The starting design was a 122-residue nanobody directed against a helix-turn-helix type 11 domain-containing protein from an Erysipelotrichaceae bacterium.

Target sequence: MNLIILNRLKKGRENAVKKDELMAITNLKERAVINEIAYLRAVGVPILSNTQEGGYYLPGTKEEAEDYIRSMDSRAKKIFTSSKATKQWLKDNGYYEQQELF

Starting nanobody: QVQLVESGGGLVQAGASLRLSCAASGSLDGILILQMGWYRQAPGKQRELVAAIPPKIGRTNYADSVKGRFTISRDRAKNMVYLQMNSLKPEDTAVYYCNFILFSGGTPSQSWGQGTQVTVSS

The two are predicted to dock like this:
């Protein structure tokens, strides 16, 4: 577990820590930082991110957490939608059968 | 505050087994456990990680010197962590410490037990 990253994170969007700063203090490459953030989220740390300005932070207000949840829910819906055509292609080409029993 | 209490240490012969237990007490309200583990410290040496286990998702880790002989496990309902130590060797002689990594929405902290002595005679 990388406590260096977790210790640097601050509450509130104004205190977001950029990915480049996390790379510098850990001496990790970009993908390794992203993977460590993903692991911290998986064990339950509520790490928020700003898709437009970038950076990682902890919730400072209810609204920050709710905004992040809405953003992530929207992205999840788009991800599921993007797979529909490929799932349909698999069915159309006879690779999947009897998927409608549930 | 979370308090950790180890038990199960003792004096045993080489080749024997011991099982260490760690109980967490105190309030866990608003506290996330990120990792549970066992460390040990032999006289004149630095404290070293023996084994660590995540509370839900993640990887169990072992020191190379104990792989295949020691097994860490947990009781999710009771916030207990265990260390089964098999095929004990004199070099396993140390004080064994329970450790939790905790998070309450700010800076992470660590909680440590007072330690339990394990002595393995040849």
């Amino acid at each position: 577990m990388n406590l260096i990253i977790l210790n640097r994170l601050k509450k509130g969007r104004e205190n977001a820590v950029k990915k480049d700063e996390l790379m510098a203090i850990t001496n990790l490459k970009e993908r390794a930082v992203i993977n460590e953030i993903a692991y911290l989220r998986a064990v339950g740390v509520p790490i928020l991110s700003n898709t437009q300005e970038g950076g990682y932070y902890l919730p400072g207000t209810k609204e920050e957490a709710e905004d992040y949840i809405r953003s992530m829910d929207s992205r999840a819906k788009k991800i599921f939608t993007s797979s529909k055509a490929t799932k349909q292609w698999l069915k159309d080409n006879g690779y999947y059968e009897q998927q409608e029993l549930f | 505050q979370v308090q950790l209490v180890e038990s199960g240490g003792g004096l045993v012969q080489a080749g024997a087994s011991l099982r260490l237990s760690c109980a967490a007490s105190g309030s866990l309200d608003g506290i996330l456990i990120l990792q549970m583990g066992w460390y040990r410290q032999a006289p004149g040496k630095q404290r070293e990680l023996v084994a660590a286990i995540p509370p839900k998702i993640g990887r169990t880790n072992y020191a190379d010197s104990v792989k295949g002989r020691f097994t860490i496990s947990r009781d999710r309902a009771k916030n207990m962590v265990y260390l089964q130590m098999n095929s004990l060797k004199p070099e396993d002689t140390a004080v064994y410490y329970c450790n939790f990594i905790l998070f309450s929405g700010g800076t992470p902290s660590q909680s440590w037990g007072q330690g339990t002595q394990v002595t393995v005679s040849s």

Numbering is sequential along each chain and follows no antibody scheme. The nanobody sat on a largely nonpolar surface. In CDR1, L32 lay against target G44, L34 against target M1 and V45, and Q35 against target M1. In CDR3, I101 met target L3, F103 covered target L6, V45 and L58, and P108 rested on target L3, L6 and N7.

All structures and effects came from computational prediction, and none was confirmed by experiment. Each step made replacements in the template, the best design up to that point. Residues belong to the binder unless assigned to the target.

## Step 1

Variant L32Y/G106F gave a predicted loss of affinity. L32 had lain against target G44, while G106 had grazed target K11 and L58. The variant could not be placed reliably, and either new aromatic ring may have been too bulky.

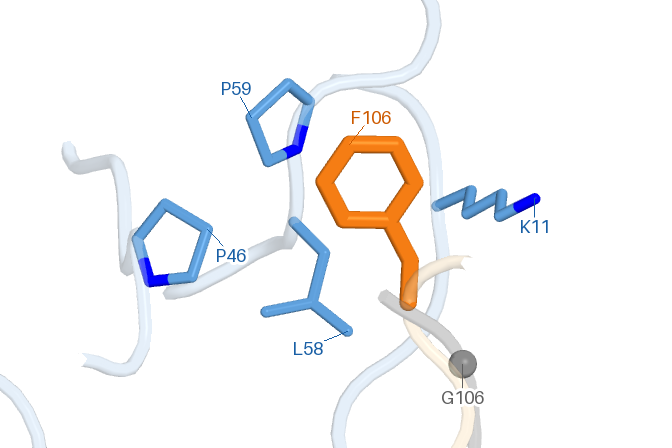
G106F near target K11, P46, L58 and P59, with the old residue gray, the new orange and the target blue. These views use one predicted model apiece and draw its polar contacts as dashes; a bond that most other predictions lack is treated as absent in the text.

## Step 2

Binding under L34A/Q35D was predicted to be severely impaired. Both original residues had met target M1, and L34 also target V45. No dependable pose emerged. Shortening the leucine and putting a charge beside methionine could each have weakened this nonpolar contact.

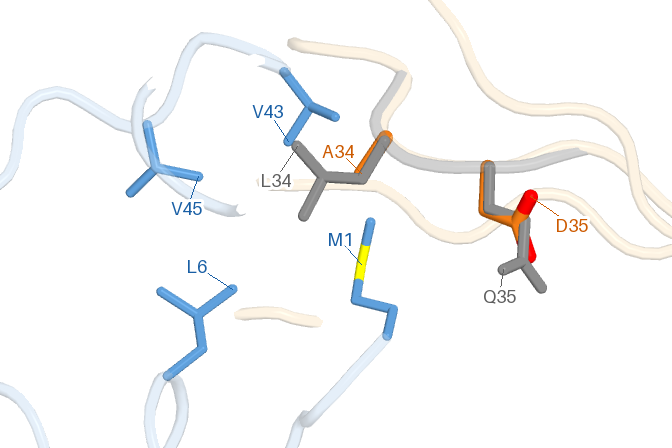
L34A/Q35D overlaid on the earlier pose, with target M1, L6, V43 and V45.

## Step 3

After K56R/G58E, the binder was expected to bind more tightly. In CDR2, K56 had lacked a stable contact, whereas R56 lay along target V43 and G44. E58 gave up glycine's slight touch on target Y39. L34 and P54 gained target V43 and I57 gained target A42, although P108 left target L3. Closer seating of CDR2 probably explained the gain, and this variant became the template.

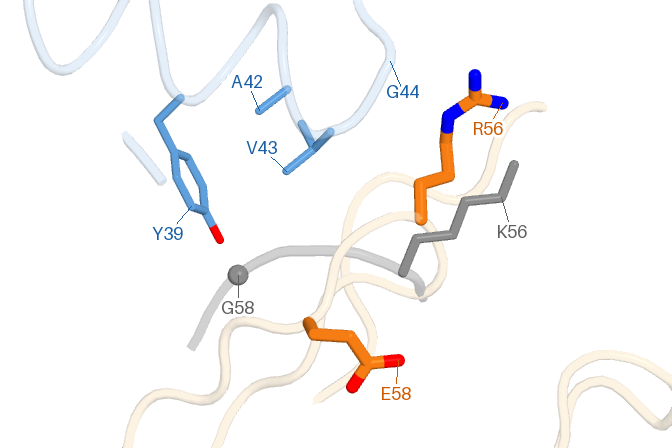
K56R/G58E with target Y39, A42, V43 and G44.

## Step 4

Variant R56S/F103L lost predicted affinity. S56 stayed on target V43 and hydrogen-bonded to its backbone, but no longer reached target G44. L103 only brushed target P46, where phenylalanine had covered target L6, V45 and L58. The new bond, and a contact between Q35 and target M1, apparently did not repay the lost packing.

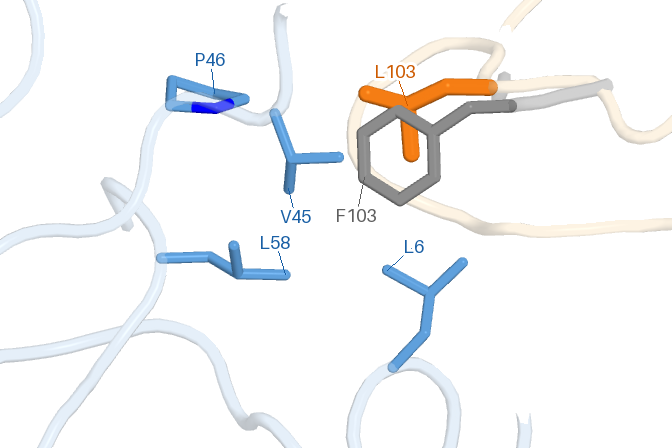
F103L with target L6, V45, P46 and L58.

## Step 5

Modelled binding under P54L/P108F was strongly impaired. L54 added target Y39 to the existing contact with target V43, while F108 kept target L6 but lost target N7. These modest changes did not explain so large a drop; removing two prolines may have loosened the loops.

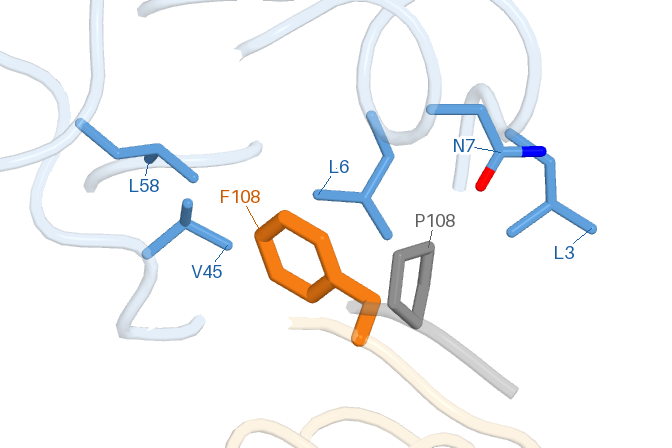
P108F with target L3, L6, N7, V45 and L58.

## Step 6

After I57F/F103T, the binder was expected to bind far more loosely. I57 had fitted against target Y39, A42 and V43, and F103 against target L6, V45 and L58. The variant's position was uncertain. Crowding at 57 or lost nonpolar area at 103 could have been responsible.

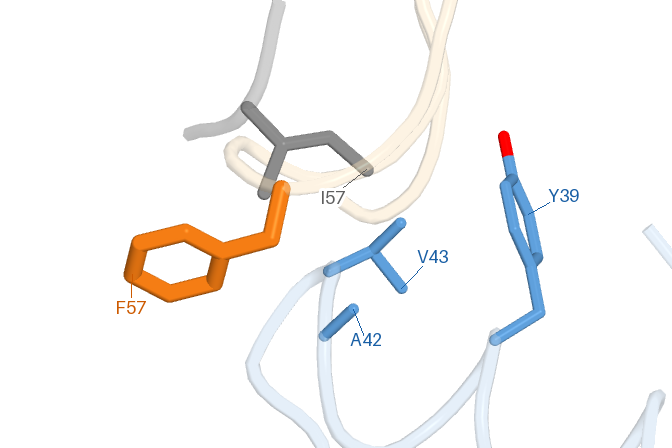
I57F overlaid on the earlier pose, with target Y39, A42 and V43.

## Step 7

Variant R56G/F103Y gave a large predicted loss. G56 lost target V43 and G44, and P54 also left target V43. Y103 held target L6 and V45 but not target L58. L32 gained target V45 and P108 regained target L3. The missing arginine and the added hydroxyl on a nonpolar patch were both plausible causes.

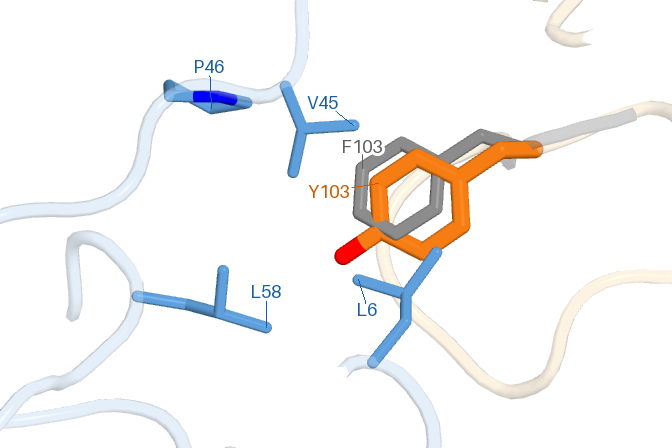
F103Y with target L6, V45, P46 and L58.

## Step 8

Predicted binding under L34W was severely impaired. Leucine had nestled among target M1, V43 and V45, and tryptophan yielded no reliable pose. This single replacement suggested a closely fitted space that could not take a double ring.

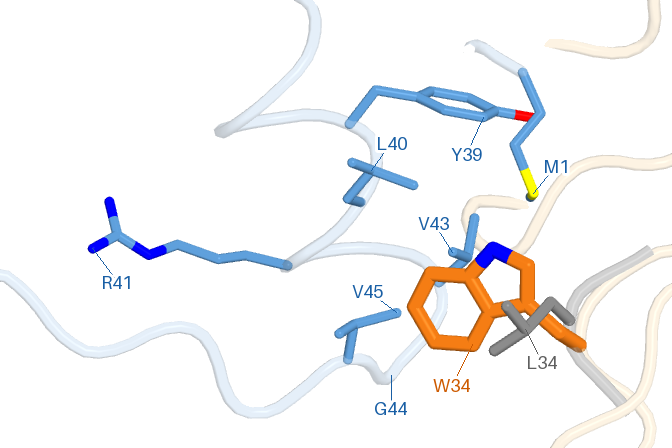
L34W overlaid on the earlier pose, with target M1, Y39, V43, G44 and V45.

## Step 9

After L32Y/L34I, the binder was expected to bind much more weakly. The leucines had covered target G44 and target M1, V43 and V45, respectively, and the variant had no trustworthy placement. Isoleucine branches closer to the backbone and may have fitted poorly, but Y32 could also have been the cause.

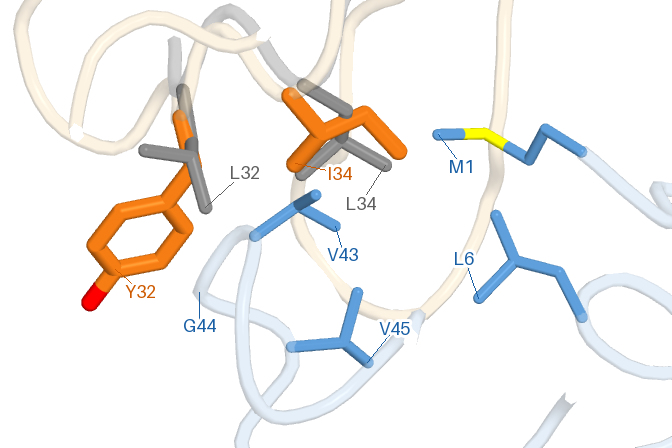
L32Y/L34I with target M1, L6, V43, G44 and V45.

## Step 10

Variant G106L left predicted affinity about level. Glycine had grazed target K11 and L58, while leucine settled against target K11, and P108 regained target L3. The added contact brought no clear benefit, and the template was kept.

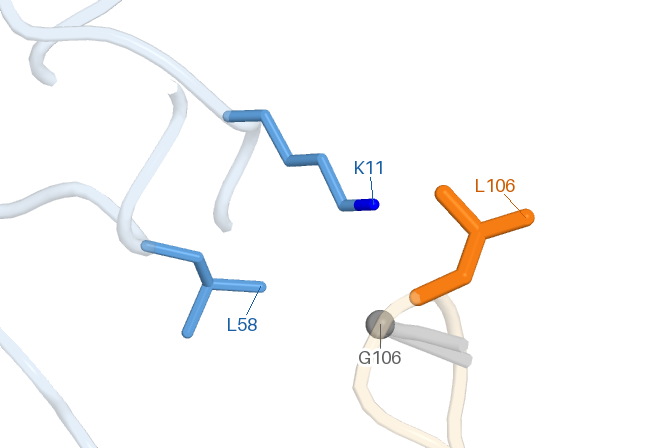
G106L with target K11 and L58.

## Step 11

Binding under R56P was predicted to be greatly impaired. Arginine had lain across target V43 and G44, and the proline variant could not be positioned with confidence. Proline lacks that reach and may also have distorted the CDR2 backbone.

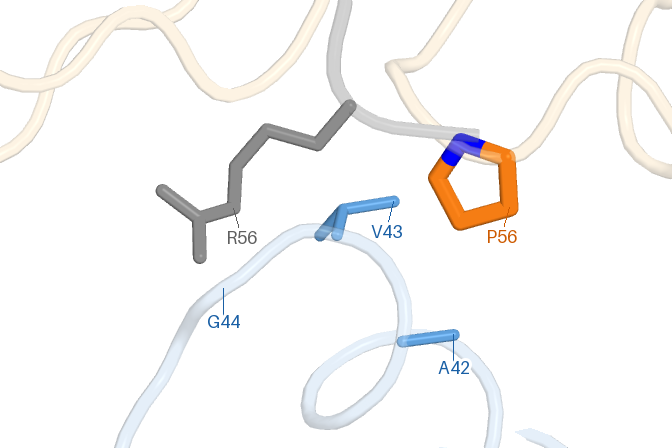
R56P overlaid on the earlier pose, with target A42, V43 and G44.

## Step 12

After L32T, the binder was expected to bind more tightly. Leucine had pressed against target G44, which threonine only skimmed. No new contact explained the gain, though a smaller, more polar residue may have suited this edge of the interface. The variant became the template.

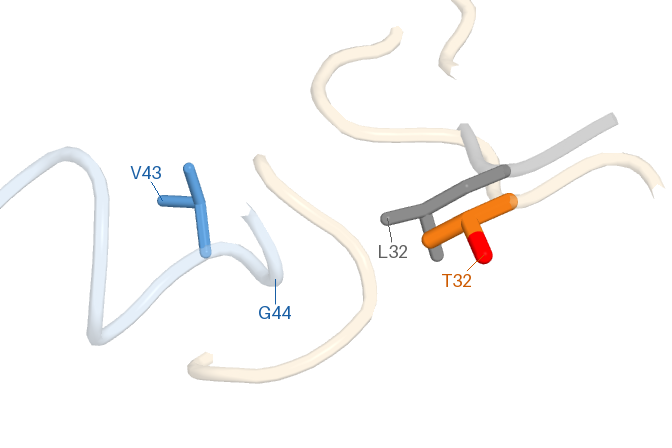
L32T with target V43 and G44.

## Step 13

Variant P54A/G106L showed roughly unchanged predicted affinity. Proline's contact with target V43 gave way to light touches on target Y39 and V43. L106 again met target K11, and P108 reached target L3. Alanine appeared tolerable at 54, but neither replacement was retained.

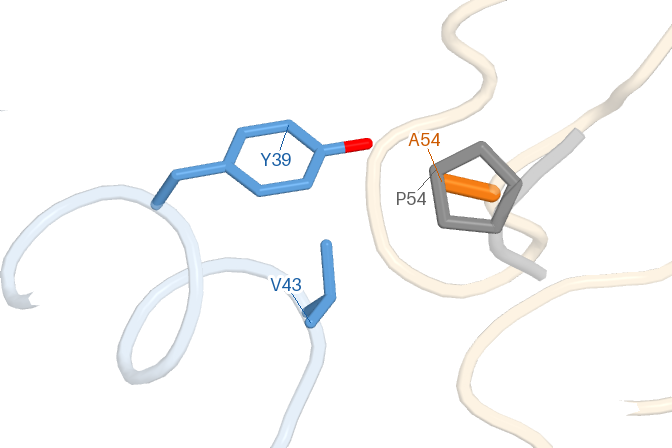
P54A with target Y39 and V43.

## Step 14

Modelled binding under I57L/F103N was sharply impaired. L57 kept target Y39 and A42 but lost target V43. N103 merely grazed target G44, whereas F103 had covered target V45, P46 and L58 in this template. The binder shifted: L34 and I101 left target M1, and R56 left target V43. Q35 and N61 hydrogen-bonded to target Y39, and the binder's own Y39 met target L3, but these contacts apparently could not replace the nonpolar fit.

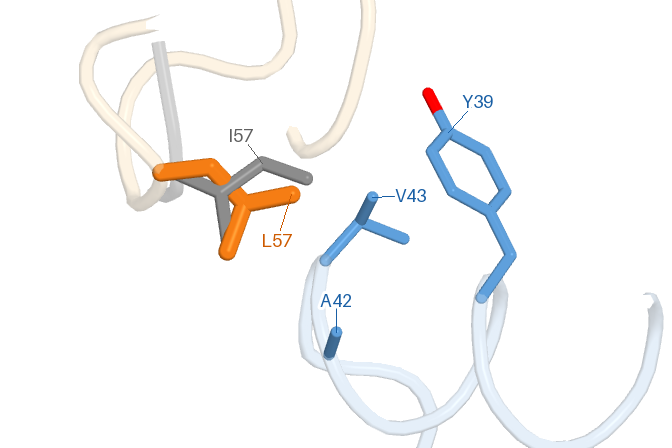
I57L with target Y39, A42 and V43.

## Step 15

After G106L alone, now on the T32 template, the binder was expected to bind much as before. Leucine again exchanged light touches on target K11 and L58 for firmer contact with target K11, and P108 reached target L3. The position seemed to have room for leucine without rewarding it, and the template stood.

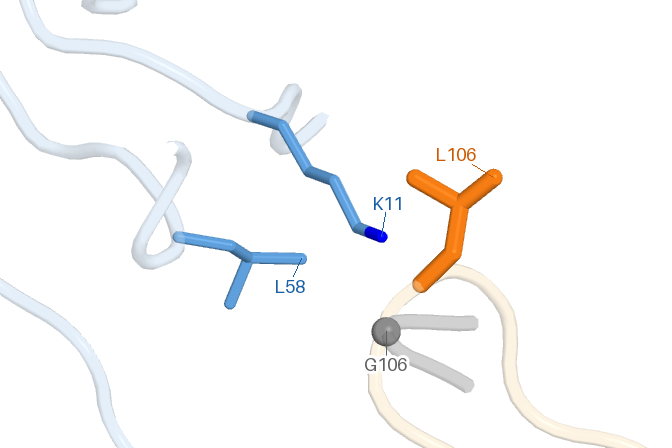
G106L with target K11 and L58.

## Step 16

Variant P54Q/I101R gave a predicted loss of affinity. Q54 kept target V43 and added packing and a hydrogen bond with target Y39. R101 retained isoleucine's partners, target M1 and L3, and Q35 gained target M1. Contacts alone did not explain the loss; a charge beside nonpolar residues or a looser CDR2 might have.

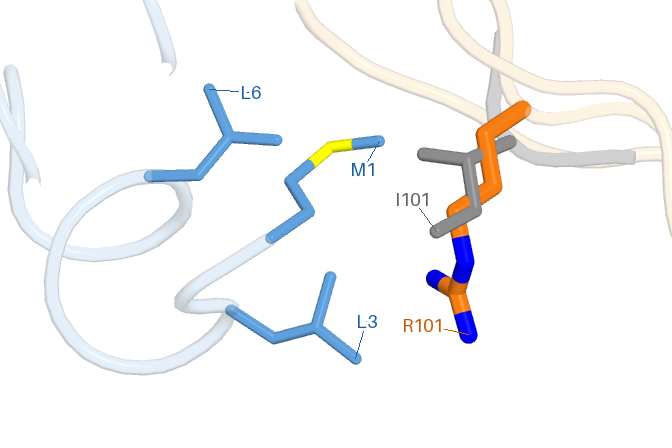
I101R with target M1, L3 and L6.

## Step 17

Binding under T32S/L34R was predicted to be heavily impaired. T32 had only skimmed target G44, while L34 had sat among target M1, V43, G44 and V45. No credible pose was obtained. A long, charged side chain in that nonpolar space was the likelier cause, although the replacements were not separated.

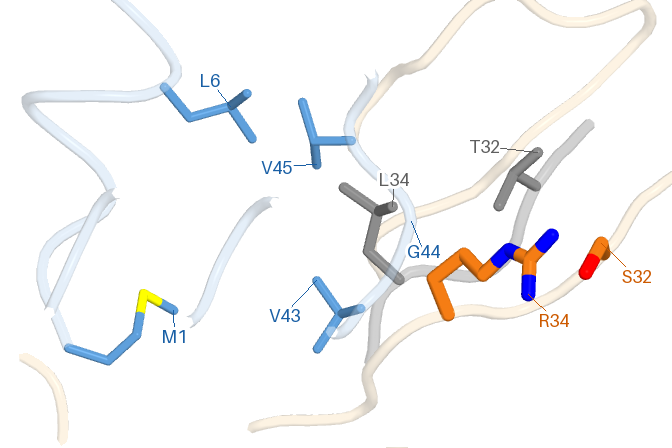
T32S/L34R with target M1, L6, V43, G44 and V45.

## Step 18

After the reversion E58G, the binder was expected to bind more loosely. Glycine regained its slight touch on target Y39, but P54 lost target V43 and R56 lost target V43 and G44. E58 therefore mattered without any lasting target contact, probably by holding CDR2 in a shape that presented its neighbors.

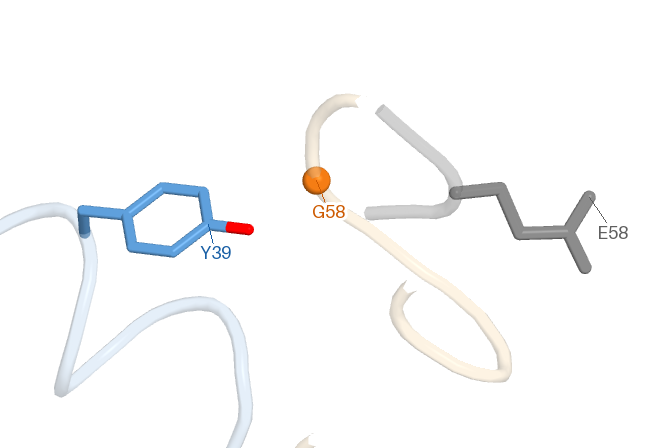
E58G near target Y39, with the earlier binder overlaid on the new pose.

## Step 19

Variant G105R/G106L gave a predicted gain in affinity. The backbone hydrogen bond from G105 to target K11 disappeared, and R105 had no stable partner. L106, however, lay against target K11, L58 and P59, where glycine had only grazed the first two. Since G106L alone had been neutral on this template, R105 probably helped by reshaping the loop around the leucine, though it was never tried alone. Both replacements were kept.

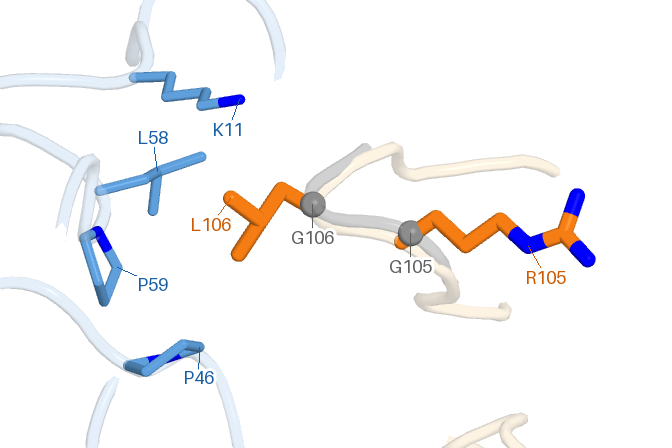
G105R/G106L with target K11, P46, L58 and P59.

## The final design

The best design carried L32T/K56R/G58E/G105R/G106L. Its predicted binding was far better than that of the starting design, and its interface was modelled with moderate confidence.

Final nanobody: QVQLVESGGGLVQAGASLRLSCAASGSLDGITILQMGWYRQAPGKQRELVAAIPPRIERTNYADSVKGRFTISRDRAKNMVYLQMNSLKPEDTAVYYCNFILFSRLTPSQSWGQGTQVTVSS

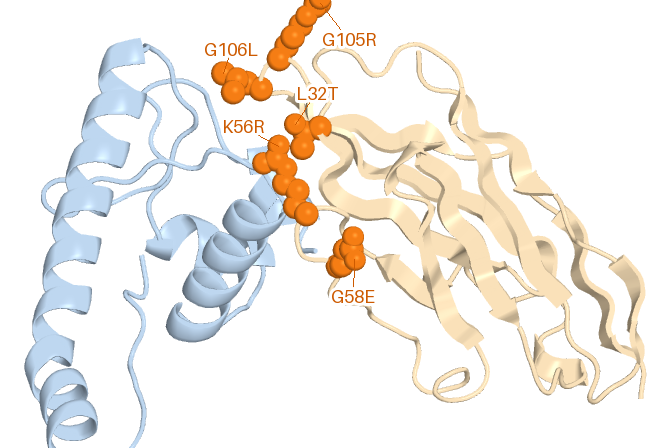
The final complex, with the target pale blue, the binder pale orange and the replaced side chains as orange spheres.

## What the target favors

The predictions favored nonpolar coverage by all three loops. At the center were leucine at 34, against target M1, V43, G44 and V45, and phenylalanine at 103, against target L6, V45, P46 and L58. Every variant that altered either fared worse, although only L34W did so in isolation. I101 covered target M1 and L3, P108 met target L6, and leucine at 106 extended the interface to target K11, L58 and P59 when paired with R105.

In CDR2, the predictions favored a long arginine at 56 across target V43 and G44, isoleucine at 57 against target Y39, A42 and V43, and proline or alanine at 54. R59 also rested on target Y39. Glutamate at 58 appeared to support the loop indirectly, and threonine was preferred to leucine at 32.

The modelled results argued against tryptophan at 34 and proline at 56. Less certainly, because the replacements came in pairs, they argued against charge at 34 or 101, smaller or more polar residues at 103, and aromatic rings at 32, 57, 106 or 108. No variant that added a hydrogen bond to the target improved predicted binding.